# Editing a nanobody against a Bacteroidota RNA-binding protein

The target, an RNA-binding protein from Bacteroidota (possibly one domain of it): MLNFIRVRRSNEQDIGEVLKDFFKAFKIDGKVNEIRIKEVWEEVMGKTMARYTSDVRLHNGQLKVFINSAPLKHELTYNKDVIIQRINEAFGEEIVNKLIIH

The starting nanobody, with both chains numbered sequentially: QVQLVESGGGLVQAGGSLRLSCAASERTSRINIMGWFRQAPGKEREFVAAINTGVDRTDYADSVKGRFTISRDNNKNTISLQMNSLKPEDTAVYYCAAREGGIIIPLAPMYDHWGQGTQVTVSS

Predicted complex (target, then binder):
């Protein structure tokens, strides 16, 4: 398991908070998360899942994933809560509150 | 390159027990899910059980719940499948499999690495 999203505290915490405020001030926080969500999806779910995923969209806390396999869509539906938890852990904050599987 | 090596297969009478083991050669990295599939002649490869080696989560096919137990040993590169109360319908080649990602998915196409298989035969 790759553990790139680790909230670690010290000098990095100070810089991270300043950058977070900066992004909020310019209203680009949502765009940064949209770019990162595709990377996080692959990190959490693995490369083979990413190959079956035609698109990943994040808007207002809703994560939409477009899956090219009916059996796989079925299996993902039973794992929604765990998937949401793992995605948010990778971000280091609660970005996703609902998962929609198309 | 990951190599998975199964052991412990064989012939056993119905009602008996077998323990399968799977050792992953060297790994590393992003493989957190290991498990077992089986294939009987003329049938598709089907999910049996899997474990997330990073956390203590397991999943089982309904047909083996209560009879089979998957576990990992102290090093995270080896898993075992304890098979109790074996039935003739458990006869199959058992394959160890591993996938990248942190979610157990009971579908063979989602597994990135496969062993050569070990035969389990349950006689009546």
């Amino acid at each position: 398991m790759l553990n790139f999203i680790r909230v670690r505290r010290s000098n990095e915490q100070d810089i991270g908070e300043v950058l977070k405020d900066f992004f909020k001030a310019f209203k680009i926080d949502g765009k940064v998360n949209e770019i990162r969500i595709k990377e996080v999806w692959e990190e959490v779910m693995g490369k083979t899942m990413a190959r079956y995923t035609s698109d990943v969209r994040l808007h207002n806390g809703q994560l939409k994933v477009f899956i090219n396999s009916a059996p796989l869509k079925h299996e993902l539906t039973y794992n929604k809560d765990v998937i949401i938890q793992r995605i948010n852990e990778a971000f280091g904050e609660e970005i996703v509150n609902k998962l929609i599987i198309h | 390159q990951v190599q998975l090596v199964e052991s412990g297969g064989g012939l056993v009478q119905a009602g008996g027990s077998l323990r399968l083991s799977c050792a992953a050669s060297e790994r590393t990295s992003r493989i957190n899910i290991m498990g077992w599939f089986r294939q009987a002649p003329g049938k598709e490869r089907e999910f049996v059980a899997a474990i997330n080696t990073g956390v203590d989560r397991t999943d089982y096919a309904d047909s083996v719940k209560g009879r089979f137990t998957i576990s990992r040993d102290n090093n995270k590169n080896t898993i075992s499948l304890q098979m109790n109360s074996l039935k003739p319908e458990d006869t199959a080649v058992y394959y160890c499999a591993a996938r990248e990602g942190g979610i157990i998915i009971p579908l063979a196409p989602m597994y990135d690495h496969w062993g050569q298989g070990t035969q389990v035969t349950v006689s009546s």

Every structure and outcome here comes from computational prediction, and none is measured.

## Leucine in place of Gly102, arginine in place of Pro106

In the binder's CDR3 loop, Gly102 hydrogen-bonds through its backbone to the target's Val44 and Arg86, and Pro106 rests against target Glu75. What do longer side chains do here?

Prediction: The modelled interface improves, and both edits are kept. Leu102 retains the backbone bond to Val44 and lies against Val44 and Arg86, while Arg106's backbone bonds to Glu75. Added nonpolar contact and the new bond may both contribute.

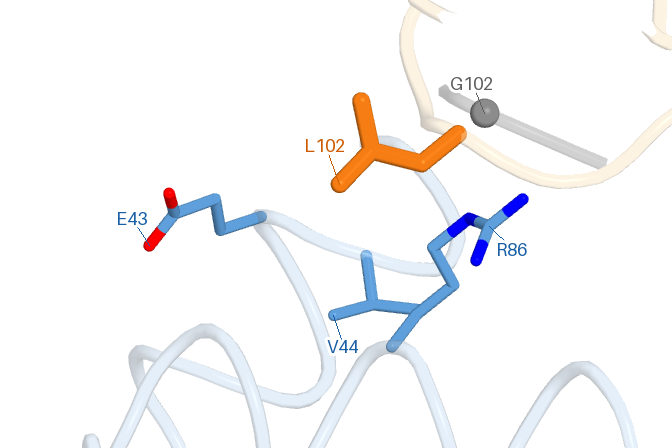
Leucine in place of Gly102 near Glu43, Val44 and Arg86, with the old side chain gray, the new one orange and target residues blue. Each close-up shows one of several predicted models, with close polar atoms joined by dashes; the text goes by what most predictions agree on, which may be fewer bonds.

## Threonine in place of Arg99, phenylalanine in place of Ile103

Arg99 bonds to the backbone of target Met45, and Ile103 nestles among the target's Val44, Met45, Asn79, Val82 and Ile83. How does this pair of CDR3 edits fare?

Prediction: It ranks lower than the best design so far. Thr99 loses the bond, Phe103 leaves Val44 and Val82, and neighboring Leu102 comes off Val44. The ring may be too bulky for this site.

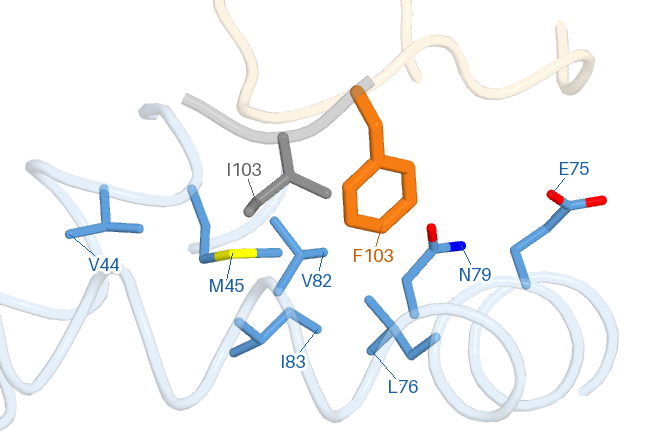
Phenylalanine in place of Ile103, near target Val44, Met45, Asn79, Val82 and Ile83.

## Isoleucine in place of Arg99, tryptophan in place of Glu100, valine in place of Ile104, lysine in place of Ile105

On the target, Arg99 bonds to Met45, Glu100 forms a salt bridge with Lys47, Ile104 grazes Glu75 and Asn79, and Ile105 contacts Met49 and Glu75. What follows when all four change?

Prediction: The variant underperforms badly in silico and cannot be placed reliably. Removing the polar groups at 99 and 100 is one possible cause.

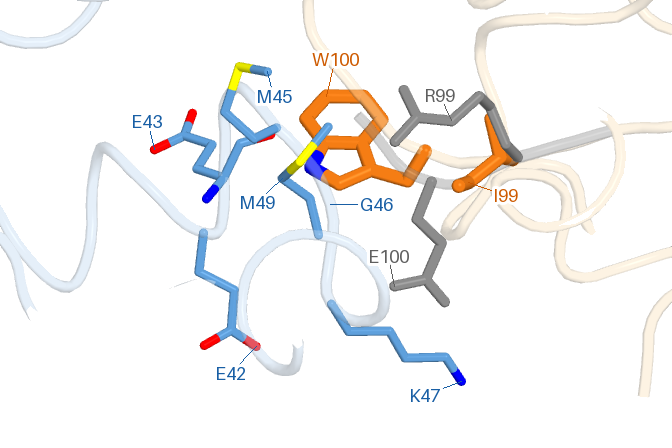
Tryptophan in place of Glu100 and isoleucine in place of Arg99, laid onto the earlier pose near target Met45 and Lys47.

## Aspartate in place of Glu100, arginine in place of Gly101

Glu100 pairs with target Lys47, and Gly101 skims the target from Glu43 to Gly46. What happens with a shorter acid and a long basic neighbor?

Prediction: These edits are expected to hurt greatly, and the pose is uncertain. Aspartate may fall short of Lys47, or the loop may need glycine's flexibility.

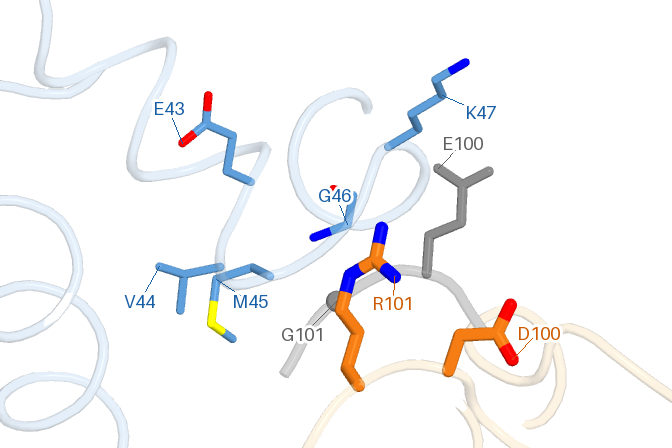
Arginine in place of Gly101 and aspartate in place of Glu100, beside target Glu43 to Lys47.

## Glutamate in place of Pro109, glutamate in place of Asp112

Late in CDR3, Pro109 brushes target Thr48 and Asp112 hydrogen-bonds to it. How do two glutamates compare?

Prediction: They rank higher and are carried forward. Glu109 remains peripheral, while Glu112 keeps the bond and also lies against the target's Lys47 and Thr48. Its extra reach toward a positive residue plausibly helps.

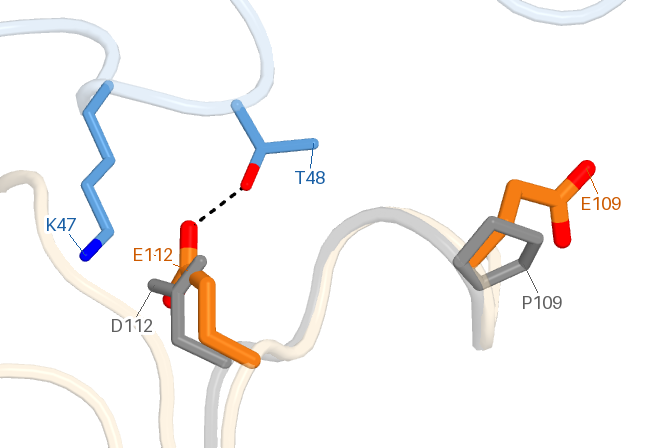
Glutamates in place of Asp112 and Pro109, with target Lys47 and Thr48.

## Serine in place of Thr53, proline in place of Glu109, isoleucine in place of Met110, aspartate in place of Glu112

Thr53 in CDR2 has no lasting target contact, and Met110 sits among the target's Thr48, Met49, Tyr52 and Leu72. What if both change while the glutamates beside Thr48 revert?

Prediction: The modelled interface deteriorates. Ile110 misses Met49, Asp112 keeps only its hydrogen bond, and Ile103 loses target Met45 and Asn79. Shorter side chains probably cover this surface less well.

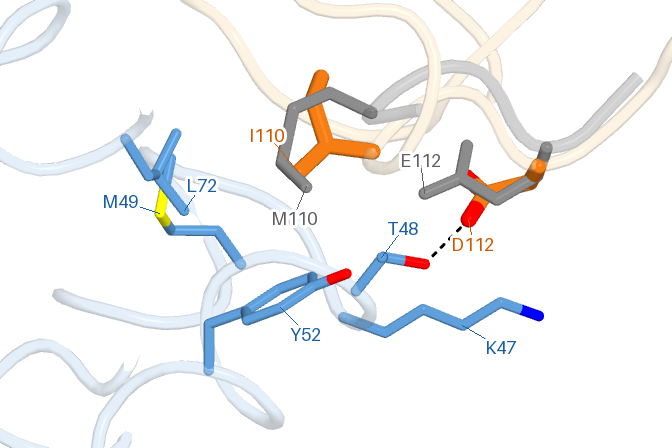
Isoleucine in place of Met110 and aspartate in place of Glu112, near target Lys47, Thr48, Met49 and Tyr52.

## Asparagine in place of Arg57, tyrosine in place of Arg99, alanine in place of Leu102, valine in place of Ile105

Arg57 in CDR2 lies near the like-charged target Arg86. Arg99, Leu102 and Ile105 meet the target's Met45, Val44 and Met49, respectively. What is the combined effect?

Prediction: The design ranks lower. The charge repulsion disappears, but so do the bonds from 99 and 102 and Glu100's salt bridge, and Val105 trades Met49 for target Leu72. The lost bonds seem to outweigh the relief.

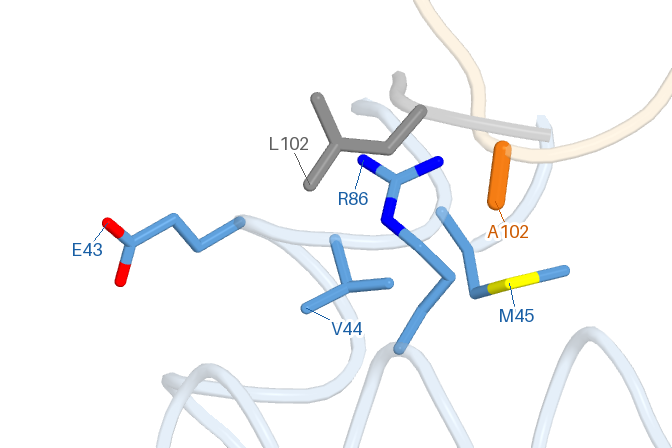
Alanine in place of Leu102, near target Val44, Met45 and Arg86.

## Serine in place of Arg57, leucine in place of Met110

Arg57 still faces target Arg86, and Met110 reaches the target's Thr48, Met49, Tyr52 and Leu72. How does this trial turn out?

Prediction: It underperforms the best design so far in silico. Ser57 makes no persistent contact, Leu110 misses Tyr52, and Ile103 loses target Met45. The contacts leave unclear which edit is responsible.

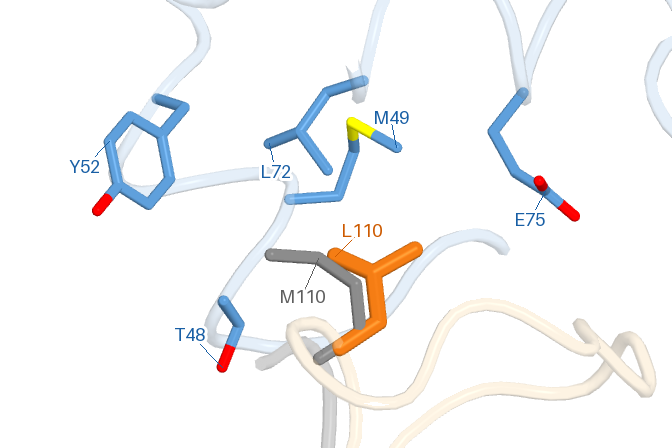
Leucine in place of Met110, among target Thr48, Met49, Tyr52 and Leu72.

## Isoleucine in place of Leu102, isoleucine in place of Leu107

Leu102 holds target Val44, and Leu107 covers the target's Pro71, Leu72 and Glu75. Does moving the side-chain branch matter?

Prediction: The edits are expected to hurt. Both isoleucines keep those partners, and Ile102 adds target Arg86, so the contacts do not explain the result.

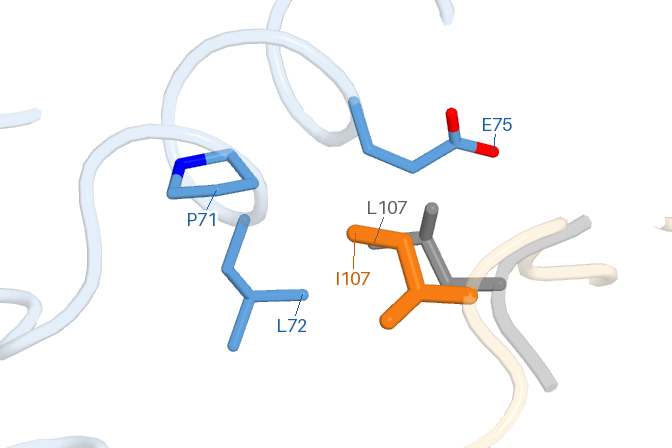
Isoleucine in place of Leu107, against target Pro71, Leu72 and Glu75.

## Arginine in place of Gly101, leucine in place of Ile103

Gly101 passes lightly over target Glu43 to Gly46, while Ile103 fills the site between the target's Val44, Met45, Val82 and Ile83. What do these replacements bring?

Prediction: The modelled interface deteriorates sharply. Arg101 gains a salt bridge with Glu43, but Leu102 loses its backbone bond to Val44, and Leu103 leaves Val44, Val82 and target Arg86. The new bridge appears to come with a displaced loop.

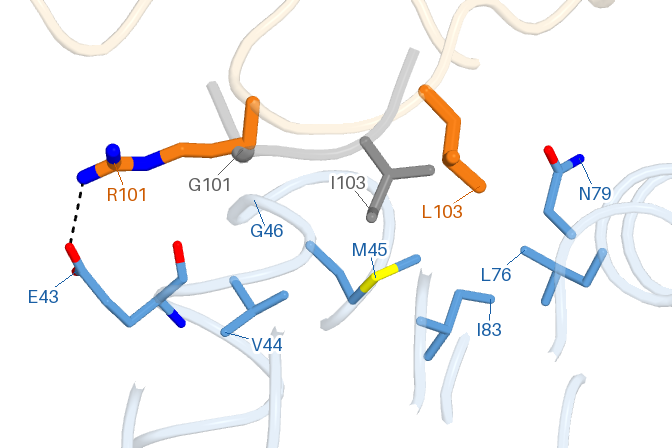
Leucine in place of Ile103 and arginine in place of Gly101, near target Glu43, Val44, Met45 and Ile83.

## Valine in place of Gly101, tyrosine in place of Arg106, phenylalanine in place of Leu107, arginine in place of Glu109

Gly101 and Glu109 have only glancing target contacts, Arg106 bonds to target Glu75, and Leu107 covers target Pro71 and Leu72. What comes of bulkier residues throughout?

Prediction: The variant ranks far lower, with no dependable pose. Crowding is plausible, but no single edit can be blamed.

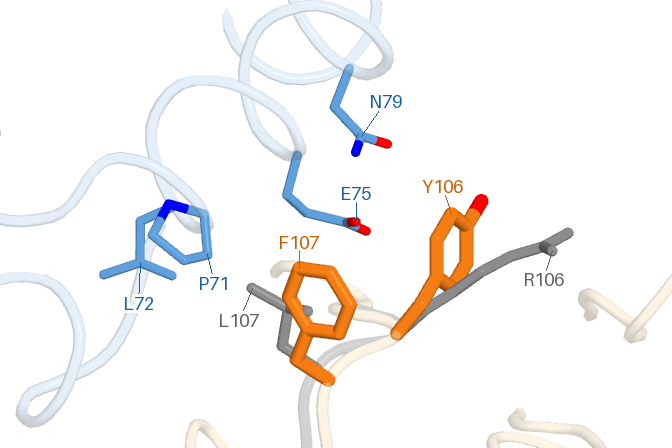
Phenylalanine in place of Leu107 and tyrosine in place of Arg106, laid onto the earlier pose near target Pro71, Leu72 and Glu75.

## Asparagine in place of Arg99, phenylalanine in place of Leu102, glycine in place of Ile103, aspartate in place of Glu112

Arg99, Leu102 and Glu112 bond to the target's Met45, Val44 and Thr48, respectively, and Ile103 occupies the site by target Val82 and Ile83. How does the design respond?

Prediction: It underperforms severely in silico, and its placement is unresolved. Glycine removes a central nonpolar side chain, which probably contributes.

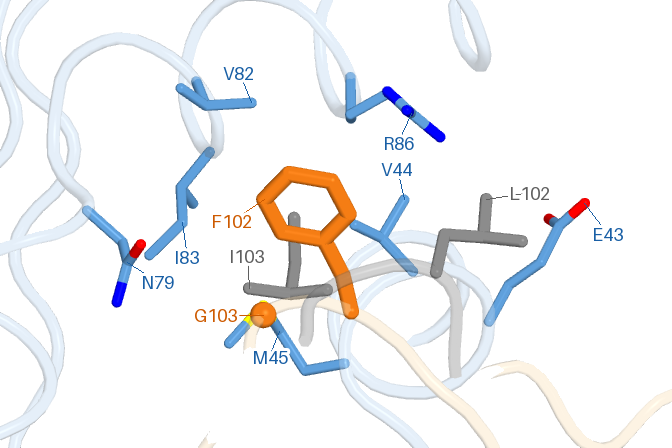
Phenylalanine in place of Leu102 and glycine in place of Ile103, near target Val44, Met45, Val82 and Ile83.

## Serine in place of Gly101, asparagine in place of Leu102

Gly101 skirts target Val44 and Met45, and Leu102 both bonds to and leans on Val44. What do small polar residues do here?

Prediction: They are expected to hurt substantially. Ser101 bonds to the backbone of Val44 and Met45, but Asn102 keeps only its backbone bond, and Glu100 loses target Lys47. The added bonds apparently cannot replace the nonpolar contact and salt bridge.

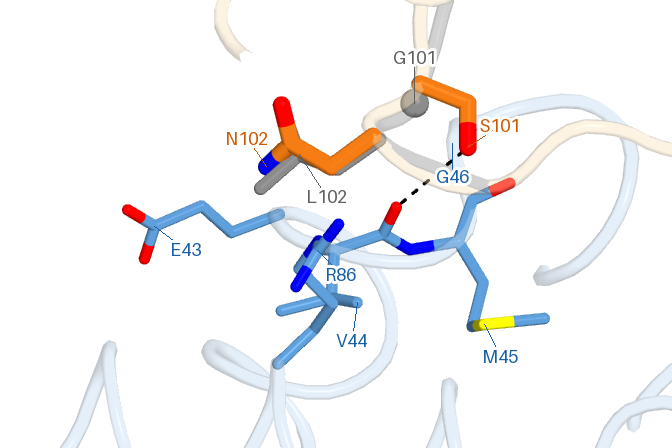
Serine in place of Gly101 and asparagine in place of Leu102, beside target Val44 and Met45.

## Aspartate in place of Val55, serine in place of Arg57, valine in place of Ile103, leucine in place of Ile105

In CDR2, Val55 grazes target Arg86 and Arg57 brings positive charge near it. Ile103 sits by target Val82 and Ile83, and Ile105 by target Met49 and Glu75. What do these edits do together?

Prediction: The variant outperforms in silico and becomes the best design so far. Asp55 forms a salt bridge with Arg86, and Ser57 removes the repulsion. Val103 retains the target's Met45, Val82, Ile83 and Arg86, while Leu105 meets Met45 and Glu75. Better charge pairing is a likely reason, though no edit is isolated.

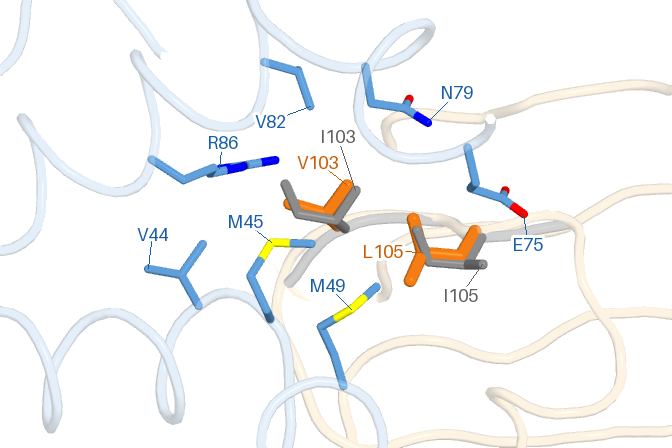
Valine in place of Ile103 and leucine in place of Ile105, near target Met45, Glu75, Val82 and Arg86.

## Tyrosine in place of Leu105, isoleucine in place of Leu107

Leu105 contacts the target's Met45 and Glu75, and Leu107 its Pro71, Leu72 and Glu75. How do a ring and a different branch fare?

Prediction: They rank much lower. Tyr105 keeps its partners, but Ile107 loses Pro71 and Leu72, Val103 loses Met45 and target Ile83, and the loop's backbone bonds to Glu75 disappear. The ring may push the loop out of position.

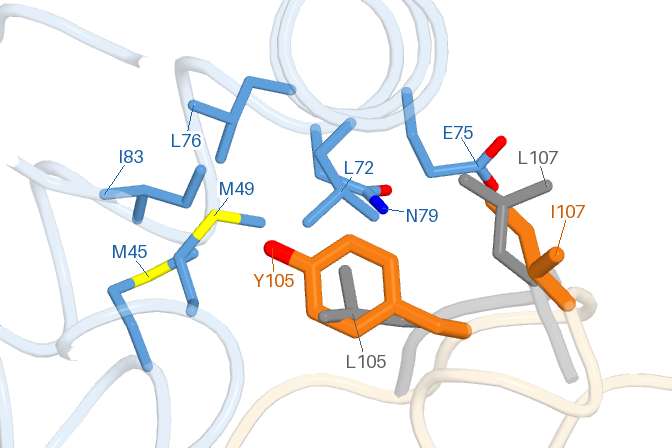
Tyrosine in place of Leu105 and isoleucine in place of Leu107, near target Met45, Leu72 and Glu75.

## Leucine in place of Gly101, phenylalanine in place of Leu102

Gly101 runs alongside target Glu43 to Gly46, and Leu102's backbone bonds to target Val44 and Arg86. What does more nonpolar bulk do?

Prediction: The modelled interface deteriorates greatly, and no trustworthy pose emerges. This stretch may lie too close to the target for both larger residues.

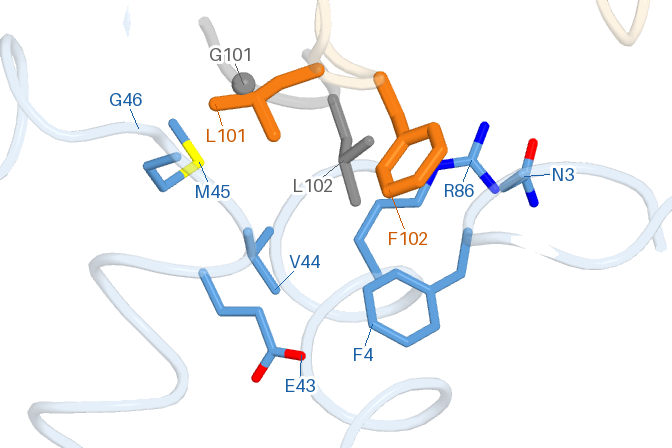
Leucine in place of Gly101 and phenylalanine in place of Leu102, near target Glu43 to Gly46 and Arg86.

## Arginine in place of Glu100, phenylalanine in place of Leu102, threonine in place of Val103, glutamine in place of Leu105

Glu100 pairs with target Lys47, while Leu102, Val103 and Leu105 cover the target's Val44, Met45, Val82 and Ile83 between them. Where does this combination lead?

Prediction: It ranks far lower and adopts a different pose. Phe102 moves to target Pro71, Thr103 moves to target Thr48 and Leu72, and Arg100 and Gln105 touch little. Reversed charge and added polarity probably disfavor the earlier arrangement.

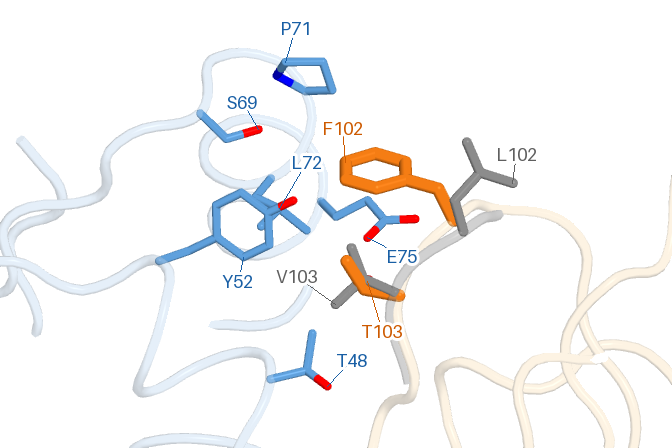
Threonine in place of Val103 and phenylalanine in place of Leu102, with the old binder laid onto the new pose near target Thr48, Pro71 and Leu72.

## Aspartate in place of Val103, phenylalanine in place of Leu107

Val103 touches the target's Met45, Val82, Ile83 and Arg86, and Leu107 its Pro71, Leu72 and Glu75. How do an acid and a ring compare?

Prediction: They are expected to hurt badly, leaving the pose in doubt. Burying a charge among nonpolar residues is probably costly even with Arg86 nearby, and the ring may add to the problem.

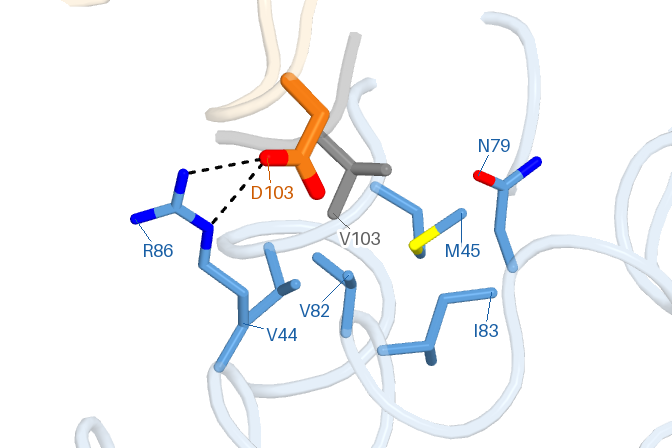
Aspartate in place of Val103, among target Met45, Val82, Ile83 and Arg86.

## Glycine in place of Leu107, leucine in place of Met110

Leu107 covers target Pro71 and Leu72 and bonds to target Glu75, while Met110 reaches the target's Thr48, Met49, Tyr52 and Leu72. What happens when both change?

Prediction: The variant ranks about level, and the edits are not kept. Gly107 retains only the backbone bond, and Leu110 misses Tyr52. New contacts from Leu105 to target Asn79 and from Glu109 to Leu72 may compensate.

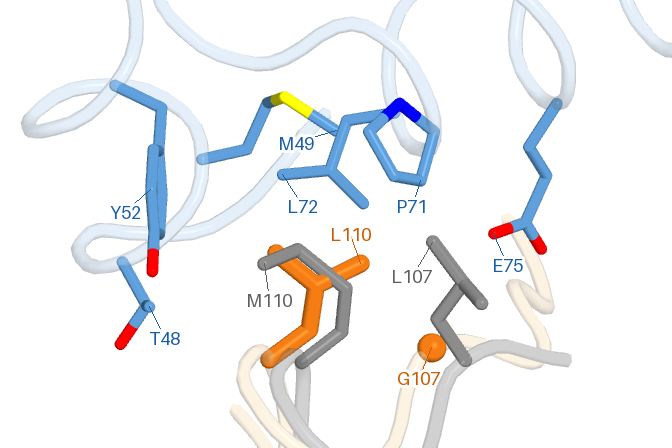
Leucine in place of Met110 and glycine in place of Leu107, near target Tyr52, Pro71, Leu72 and Glu75.

## The final design

The best design overall: QVQLVESGGGLVQAGGSLRLSCAASERTSRINIMGWFRQAPGKEREFVAAINTGDDSTDYADSVKGRFTISRDNNKNTISLQMNSLKPEDTAVYYCAAREGLVILRLAEMYEHWGQGTQVTVSS

It carries Asp55, Ser57, Leu102, Val103, Leu105, Arg106, Glu109 and Glu112. It ranks far higher than the start, and its interface is predicted with confidence.

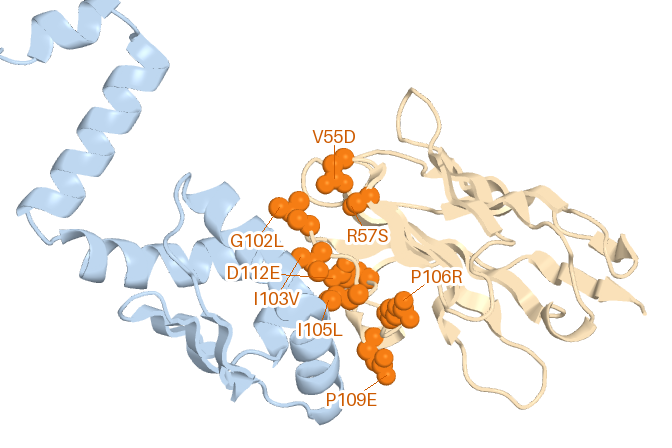
The whole final complex, with the target pale blue, the binder pale orange and side chains that differ from the start as orange spheres.

## What does this target want from a binder?

The predictions favor a CDR3 that lays medium-sized aliphatic side chains across the target's helices: Leu102 on Val44, Val103 by Val82 and Ile83, Leu105 on Met45, and Met110 by Met49 and Tyr52. Leu107 covers target Pro71 and Leu72, though its side chain appears less essential.

Around this core, they favor acids facing the target's positive residues, with Asp55 at Arg86 and Glu100 and Glu112 at Lys47. Hydrogen bonds complete the interface, from Arg99 to target Met45, from Glu112 to target Thr48, and from the loop's backbone to target Val44, Arg86 and Glu75.

They disfavor replacing the binder's Gly101 or Arg99, placing aromatic rings at 102, 103, 105 or 107, and putting polar side chains at 102, 103 or 105. Because edits always come in groups, these preferences are inferred from patterns across the trials.